Researcher: Which surface of the target does the binder cover?

Modeller: On HypA, a bacterial hydrogenase maturation factor, it covers an exposed strand edge, the helix beside it and a neighbouring patch of strands and loop. All the structures and effects here are computed, and none has been confirmed by experiment.

Researcher: The target sequence is MHEITVLVELIKMVETAAIENNIDEIDTVVVQIGEMSSIVPRYMMEYFPNAAEGTLLENSKLKIEMISANGLCHHCNKVFKIVKNKGKCPYCKADDWEMLSGMEFILKEIVIKETLAPE

The starting binder is MKTIVEFEYAGRDVRAEFKESGTVSIELTFTLPNASKTMIIDFEAKEEVEEVLKLAGIDEDAGKELGMGVAIKFLSQFFRQNPFGFFKIRKKQ

Predicted complex (target, then binder):
């Protein structure tokens, strides 16, 4: 399952970053997903608790933000939001465009709990 | 002349600077809050490099759109290859 593989890689990377920064408790992991990505956010949210079990992220939350997909119209050379405009350039109405972005998966931030570990 | 474009990408204010690098390459530097990344983009011919720099340097709104489009394309490719390339760690309020 695409979502499980992505979660395993995410969790490994977040754990690595936490170790490198002496972080022992994570509150929230924020990721961004492109609107044209094959990743299904609901499946990621459903699978996350099981994938995080036994890891540093076991009691953490996953937050998903969607990113707009951008296209370049080949007729008028303007950038437009593909999904918002249903695949048609809003300026010239052409449907001949190139996808510039929209398939990303990005780790945006790791939110740590305010608990300070004494020295 | 003008080789800098500014735009918002994925909730980030981005400044992208285009510079010639070698004969058939462009150095594209992205500046984000608290981070900066430079990539080298190789082309098949010098004419392609000159065309990209010409488009990025156009000082009208149309030129800014084309320059922004080029920058978005490569920044998106960067994040697809480096999903963990730009993240921050912050404390919960």

Each candidate makes swaps in the parent, the best binder so far. What happens with Gly69Ala/Lys73Glu? In the binder's second helix, Gly69 grazes target Val79 and Leu100, while Lys73 lies against Leu100 and forms a salt bridge with Glu98.

Modeller: Predicted binding is greatly reduced, and no reliable complex emerges. Glutamate would probably repel target Glu98, and alanine may crowd a close approach, but their effects cannot be separated.

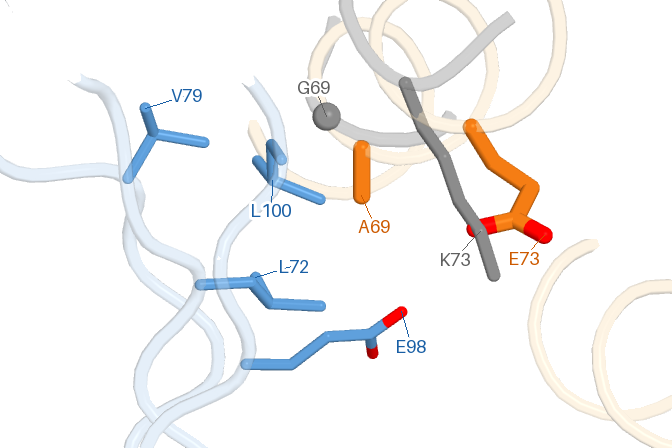
Lys73Glu and Gly69Ala on the parent's pose near target Glu98 and Leu100, with old side chains gray, new ones orange and target residues blue. The close-ups each come from a single predicted structure, whose polar contacts are dashed; the text goes by what most predictions agree on, which may be fewer bonds.

Researcher: What about Tyr9Asp/Ile89Glu? Tyr9, in the first strand, hydrogen-bonds to target Glu104. Ile89, in the fifth strand, nestles among target Asn21, Ile23, Ile110 and Ile112.

Modeller: The pair is predicted to be very damaging, leaving the binder's placement uncertain. Burying a charge among isoleucines is probably costly, and aspartate could also repel target Glu104.

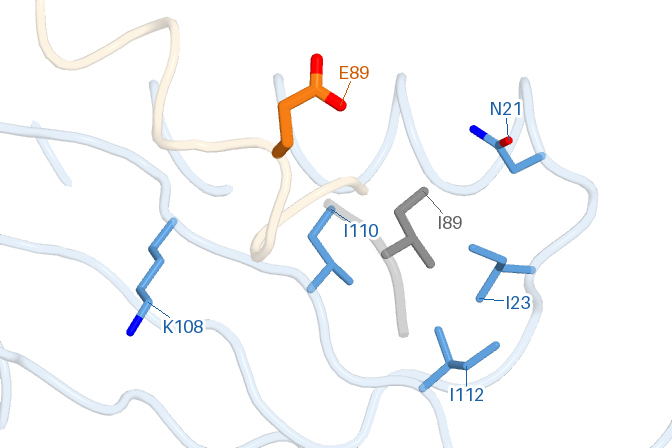
Ile89Glu on the parent's pose, among target Asn21, Ile23, Ile110 and Ile112.

Researcher: And Ile72Leu/Lys88Gln? Helical Ile72 touches target Leu100. Lys88 forms a salt bridge with target Glu109, and its backbone pairs with Lys108 and Ile110.

Modeller: Predicted binding is about unchanged, so the parent stays. Leucine keeps a hydrophobic contact with target Leu100 and reaches Asn70 and Ser101. Glutamine retains only the backbone bonds, suggesting that this salt bridge is dispensable.

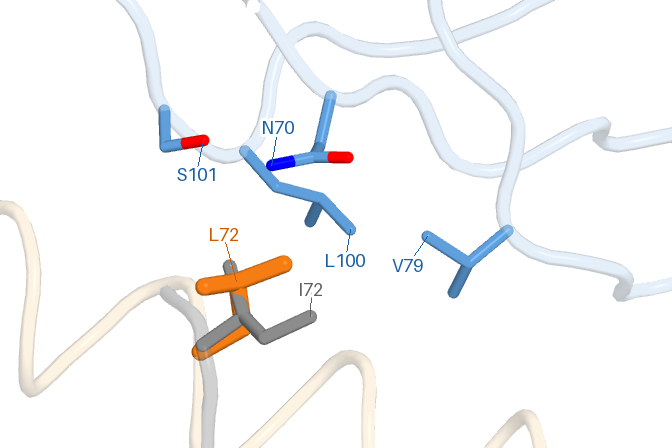
Ile72Leu beside target Asn70, Leu100 and Ser101.

Researcher: How does Ile72Ser/Pro83Asp fare? Ile72 meets target Leu100, while Pro83, in a loop, rests on target Phe105 and shares a backbone bond with Leu107.

Modeller: It gives a large predicted loss. Both replacements only skim their partners, the backbone bond disappears, and the helix loses contacts with target Asn77 and Val79. Polar side chains seem poorly suited to these greasy spots.

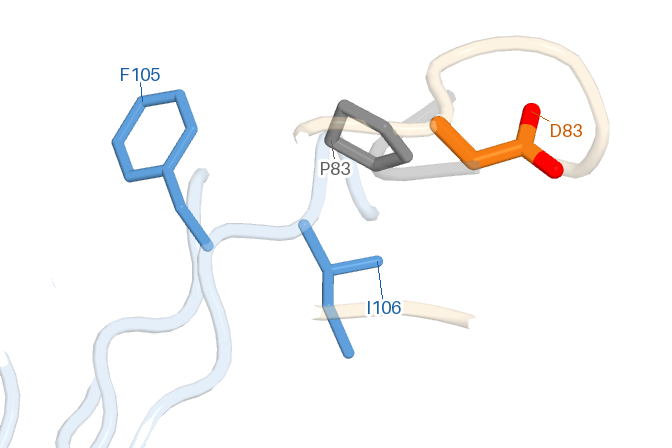
Pro83Asp near target Phe105 and Ile106.

Researcher: Consider Arg80Lys/Pro83Leu. Helical Arg80 lies across target Met103 and Glu104, and Pro83 meets Phe105 and Leu107.

Modeller: That is predicted to be harmful. Lysine keeps only Met103, leucine merely brushes target Met13, and binder Phe84 loses target Leu10 and Leu107. Proline may shape the loop in a way that hydrophobicity alone cannot.

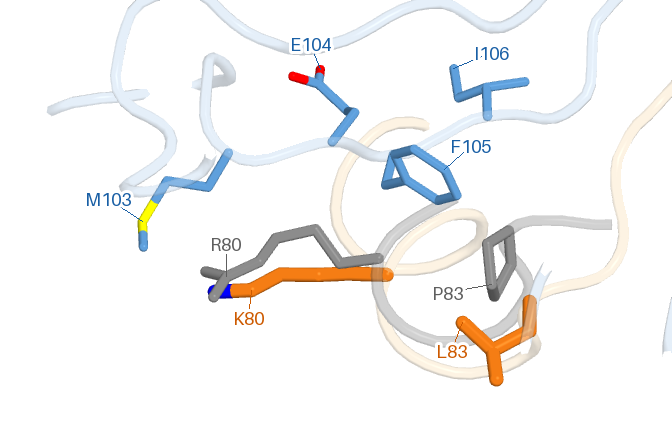
Pro83Leu and Arg80Lys beside target Met103, Glu104 and Phe105.

Researcher: What of Lys88Met/Lys91Met, both in the fifth strand? Lys88 bridges to target Glu109, and Lys91 leans on Ile112.

Modeller: These are predicted to be harmless, without a gain. Met88 drops the salt bridge but keeps the backbone pairing, while Met91 touches target Ile112 and Glu114. Neither charge appears essential.

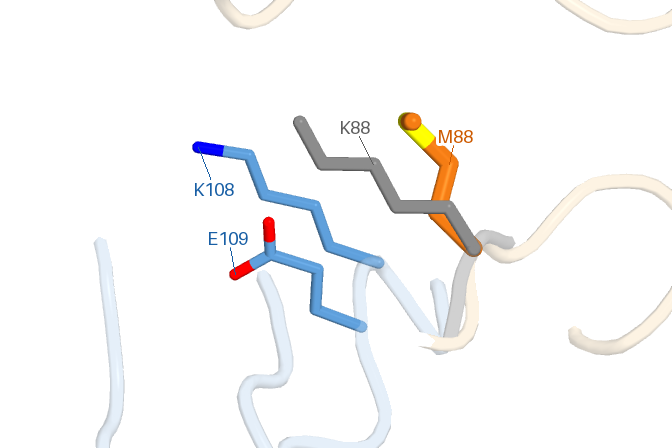
Lys88Met next to target Lys108 and Glu109.

Researcher: And Ser76Lys/Arg90Phe? Helical Ser76 touches target Ser101 and hydrogen-bonds to Glu104. Arg90 bridges to target Glu109, contacts Val111 and pairs through its backbone with Ile110 and Ile112.

Modeller: Predicted binding is sharply reduced, with no dependable pose. Lysine may be too long for serine's place, and phenylalanine cannot form the salt bridge. Either could be responsible.

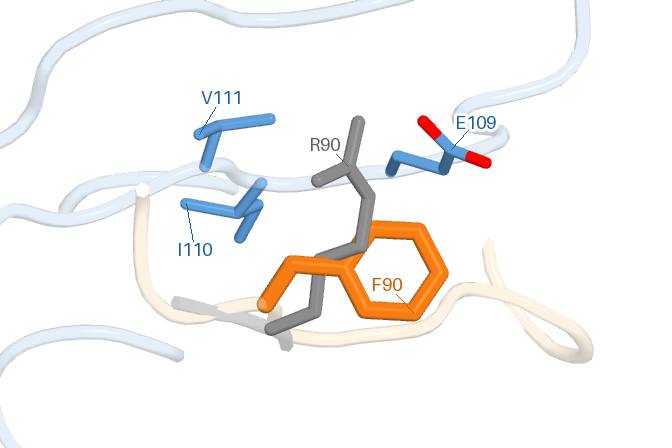
Arg90Phe near target Glu109, Ile110 and Val111.

Researcher: What does Asp59Asn/Lys88Leu do? Asp59, in a loop, has no lasting target contact. Lys88 has its strand pairing and its bridge to target Glu109.

Modeller: Predicted binding is improved, and this becomes the parent. Asn59 still has no steady partner, and Leu88 keeps only the backbone bonds to target Lys108 and Ile110. The contacts do not explain the gain, and neither swap can be credited alone.

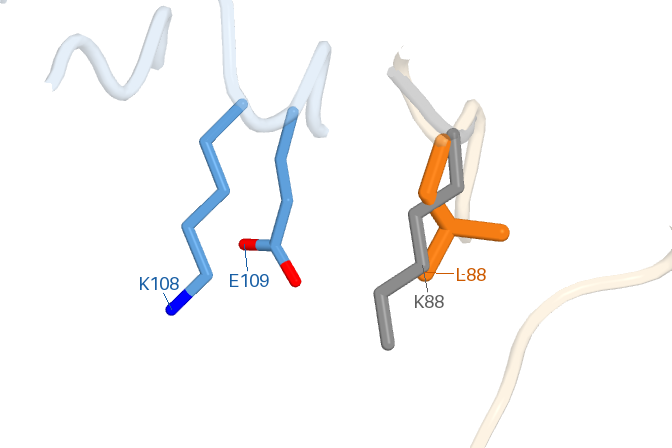
Lys88Leu beside target Lys108 and Glu109.

Researcher: How about Phe84Leu/Arg90Lys? Loop residue Phe84 sits against target Glu9, Leu10, Met13 and Leu107. Arg90 engages Glu109 and Val111.

Modeller: The result is a predicted loss. Leucine gives up Glu9 and Leu10, lysine keeps the salt bridge but loses Val111, and binder Pro83 shifts from target Phe105 to Met13. The smaller side chains probably cover the surface less well.

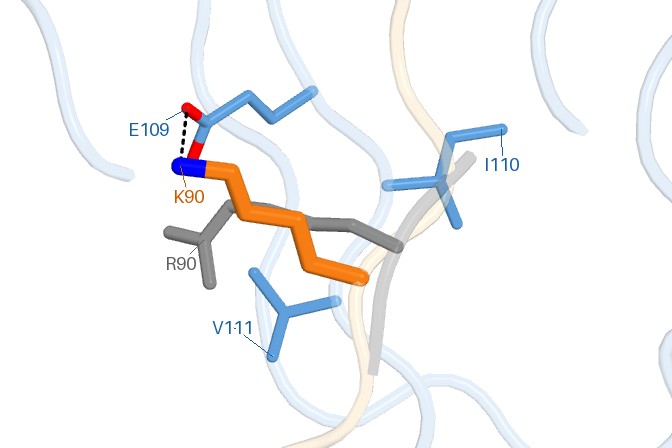
Arg90Lys alongside target Glu109, Ile110 and Val111.

Researcher: Take Tyr9Asn/Lys92Ala. Tyr9 bonds to target Glu104. Lys92, just beyond the fifth strand, bridges to target Asp27, touches Val111, lies near Lys61 and has backbone bonding to Ile112.

Modeller: This brings a large predicted gain and is carried forward as the parent. Asn9 only grazes target Asn70, Ala92 keeps just the backbone bonding, and binder Phe30 now meets target Lys108. Relief of repulsion from Lys61 may contribute, as may removing the bulky tyrosine.

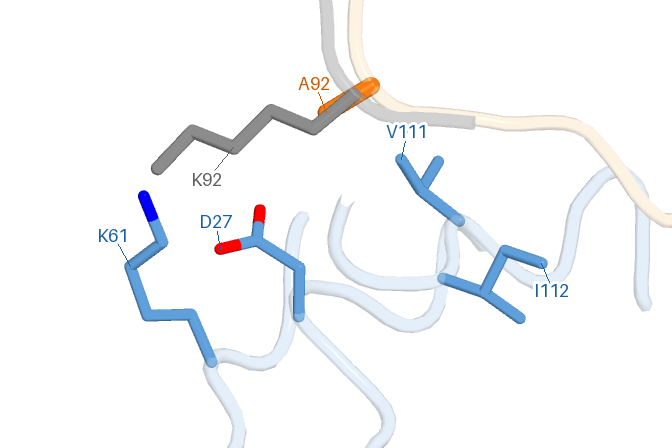
Lys92Ala near target Asp27, Lys61, Val111 and Ile112.

Researcher: What about Arg12Lys/Phe87Leu? Arg12, in the second strand, hydrogen-bonds to target Gln32. Loop residue Phe87 fits against target Ala17, Leu107, Lys108 and Ile110.

Modeller: Although conservative, the swaps are predicted to be very harmful, and the complex is no longer convincingly modelled. Lysine may miss the hydrogen bond, and leucine may underfill the space between the target's helix and strand.

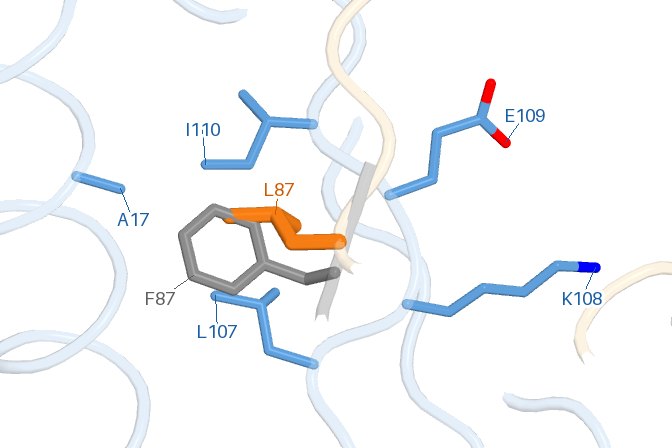
Phe87Leu among target Ala17, Leu107 and Ile110.

Researcher: And Glu65Val/Ala92Arg? Helical Glu65 touches target Lys78 and bonds to the backbone of Val79. Ala92 has only backbone bonding to Ile112.

Modeller: They are predicted to be tolerated, and the parent stands. Valine loses the hydrogen bond and makes only glancing contacts. Arginine recovers target Asp27 and Val111 without a close approach to Lys61, so a loss and a gain may cancel.

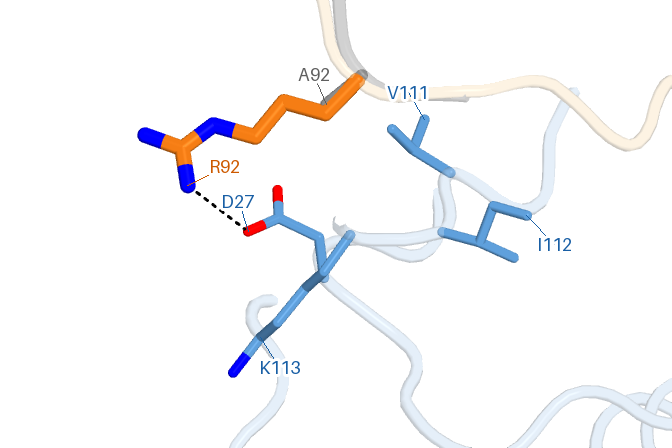
Ala92Arg beside target Asp27, Val111 and Ile112.

Researcher: How does Gly69Pro/Phe79Tyr do? Both are in the second helix, with Gly69 skimming target Val79 and Leu100, and Phe79 resting on target Ile106.

Modeller: Predicted binding is much reduced. Proline touches target Leu72 and Val79, and tyrosine adds Glu104, but binder Glu65 loses its contacts. Proline probably distorts the helix, though the added hydroxyl may also be unwelcome.

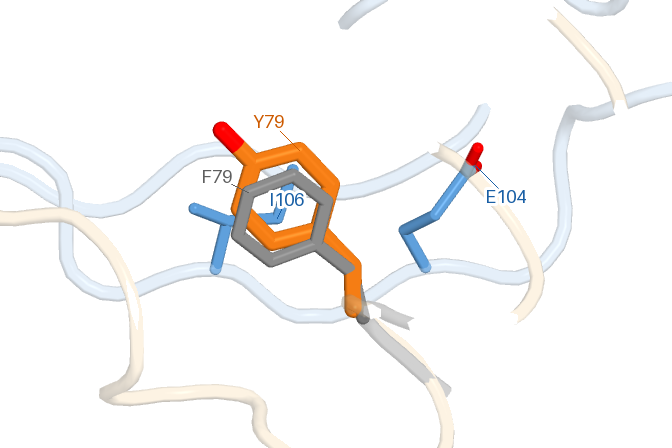
Phe79Tyr next to target Glu104 and Ile106.

Researcher: What happens with Arg12Asp/Glu65Arg? Arg12 bonds to target Gln32, and Glu65 meets target Lys78 and Val79.

Modeller: These charge reversals are predicted to be severely damaging, with no trustworthy arrangement of the chains. Aspartate is probably too short to reach Gln32, and arginine would bring positive charge beside Lys78.

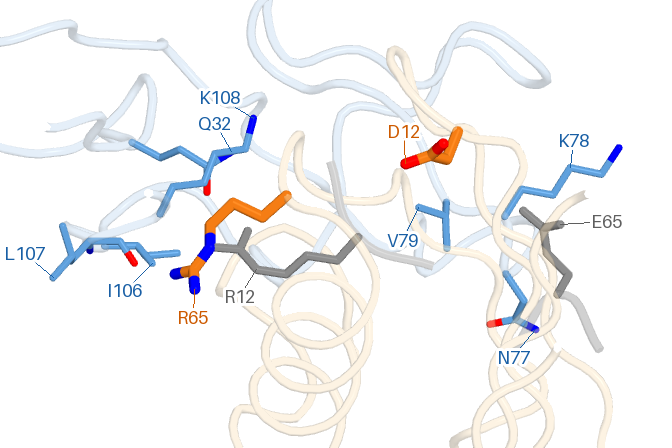
Arg12Asp and Glu65Arg on the parent's pose, near target Gln32, Lys78 and Val79.

Researcher: And Ala10Gly/Phe84Trp? Ala10, in a loop, touches target Ile67 and makes a backbone hydrogen bond to Gln32. Phe84 covers target Glu9, Leu10, Met13 and Leu107.

Modeller: Predicted binding is essentially unchanged. Glycine keeps the bond but loses Ile67, while tryptophan retains phenylalanine's partners and adds target Phe105. This site seems to accept a larger aromatic ring.

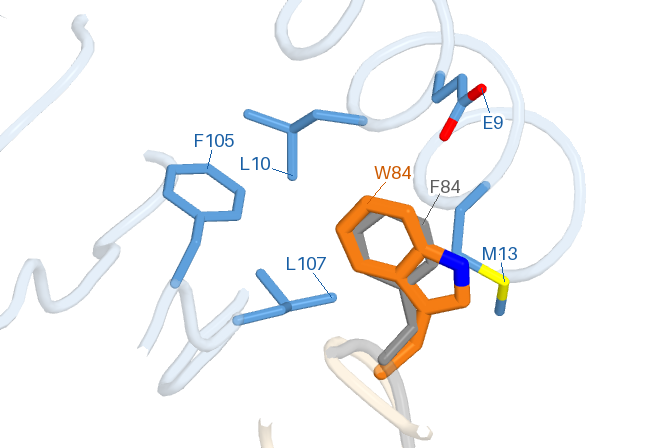
Phe84Trp against target Leu10, Met13, Phe105 and Leu107.

Researcher: What of Leu32Ile/Ala92Lys? Binder Leu32, in a loop, lightly brushes target Glu109, and Ala92 pairs with Ile112.

Modeller: There is a large predicted loss. Isoleucine has no steady contact, and binder Phe30 loses target Lys108. Lysine regains Asp27 and Val111 but again sits near target Lys61. That fits the idea of repulsion, although isoleucine could also disturb its loop.

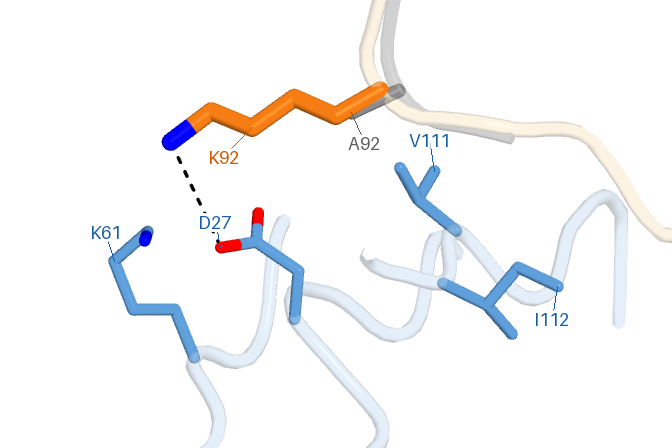
Ala92Lys near target Asp27, Lys61 and Val111.

Researcher: Consider Arg80Val/Pro83Phe. Arg80 spans target Met103 and Glu104, and Pro83 meets Phe105 and Leu107.

Modeller: This is predicted to be highly damaging, and the binder finds no reliable position. Valine lacks arginine's reach and favors helices less, while losing proline may again upset the loop.

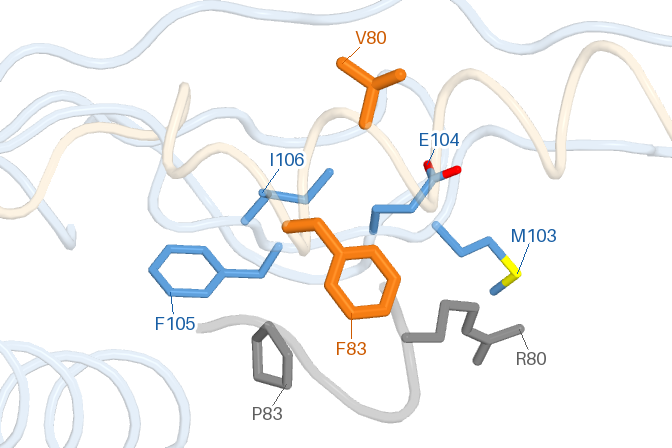
Arg80Val and Pro83Phe on the parent's pose, by target Met103, Glu104 and Phe105.

Researcher: How about Arg12Gln/Leu88Ile? Arg12 bonds to target Gln32, while Leu88 pairs through its backbone with Lys108 and Ile110.

Modeller: Predicted binding is strongly reduced. Glutamine loses the bond and only grazes target Lys108, while isoleucine keeps the pairing and touches Glu109. Since every candidate replacing Arg12 fares badly and position 88 accepts varied residues, arginine's loss is the likelier cause.

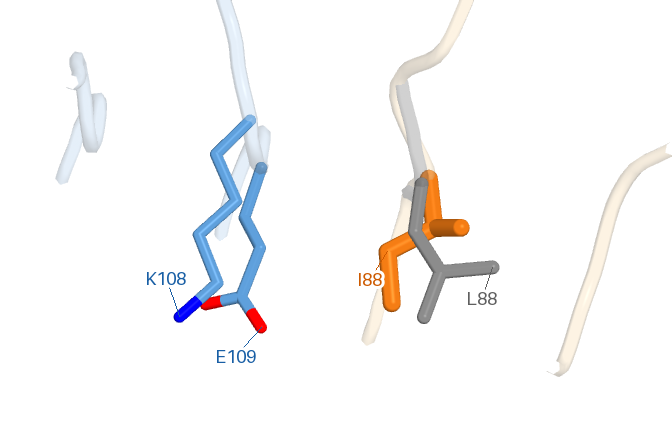
Leu88Ile beside target Lys108 and Glu109.

Researcher: And Phe30His/Met68Tyr? Phe30, in the third strand, touches target Lys108, and helical Met68 lies against target Val79.

Modeller: Both together are predicted to be harmless, but no better. Histidine trades Lys108 for a hydrogen bond to target Glu109, and tyrosine still covers Val79, so the exchange seems roughly even.

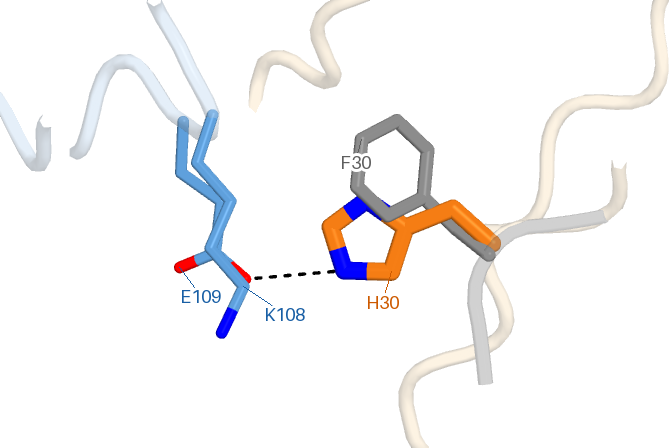
Phe30His near target Lys108 and Glu109.

Researcher: Which design comes out best overall?

Modeller: The one carrying Tyr9Asn/Asp59Asn/Lys88Leu/Lys92Ala, with a confidently modelled interface and a large predicted gain over the start. Its sequence is MKTIVEFENAGRDVRAEFKESGTVSIELTFTLPNASKTMIIDFEAKEEVEEVLKLAGINEDAGKELGMGVAIKFLSQFFRQNPFGFFLIRKAQ

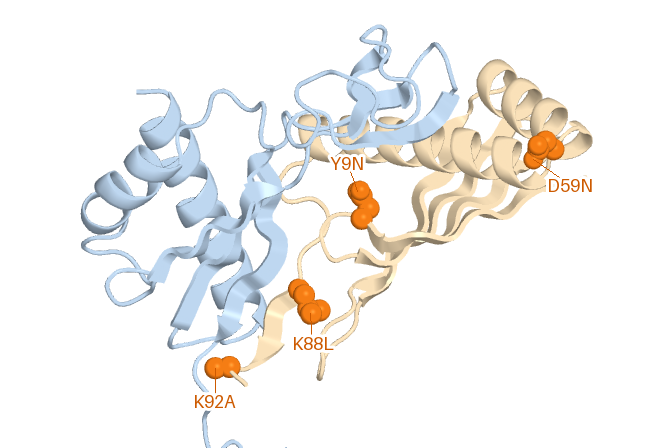
The final complex, with the target pale blue, the binder pale orange and side chains that differ from the start as orange spheres.

Researcher: So what does this target want from a binder?

Modeller: The predictions favor a strand whose backbone, at positions 88, 90 and 92, pairs with target Lys108, Ile110 and Ile112. Around it, they favor proline at 83, a large aromatic at 84, phenylalanine at 87 and a hydrophobic residue at 89, covering the greasy surface between the target's helix and strand.

In the binder's helix, the preferred pattern is glycine at 69, isoleucine or leucine at 72 against target Leu100, lysine at 73 facing Glu98, serine at 76 by Glu104 and phenylalanine at 79 on Ile106. Arginine is favored at 12 for target Gln32, at 80 for Met103 and Glu104, and at 90 for Glu109 and Val111. The best design has asparagine at 9, leucine at 88 and alanine at 92, so not every hydrogen bond or salt bridge needs keeping.

The predictions argue against charges in hydrophobic patches, smaller replacements for the aromatic anchors, proline within the helix and lysine near target Lys61. Because the swaps come in pairs, each single-position preference remains an inference.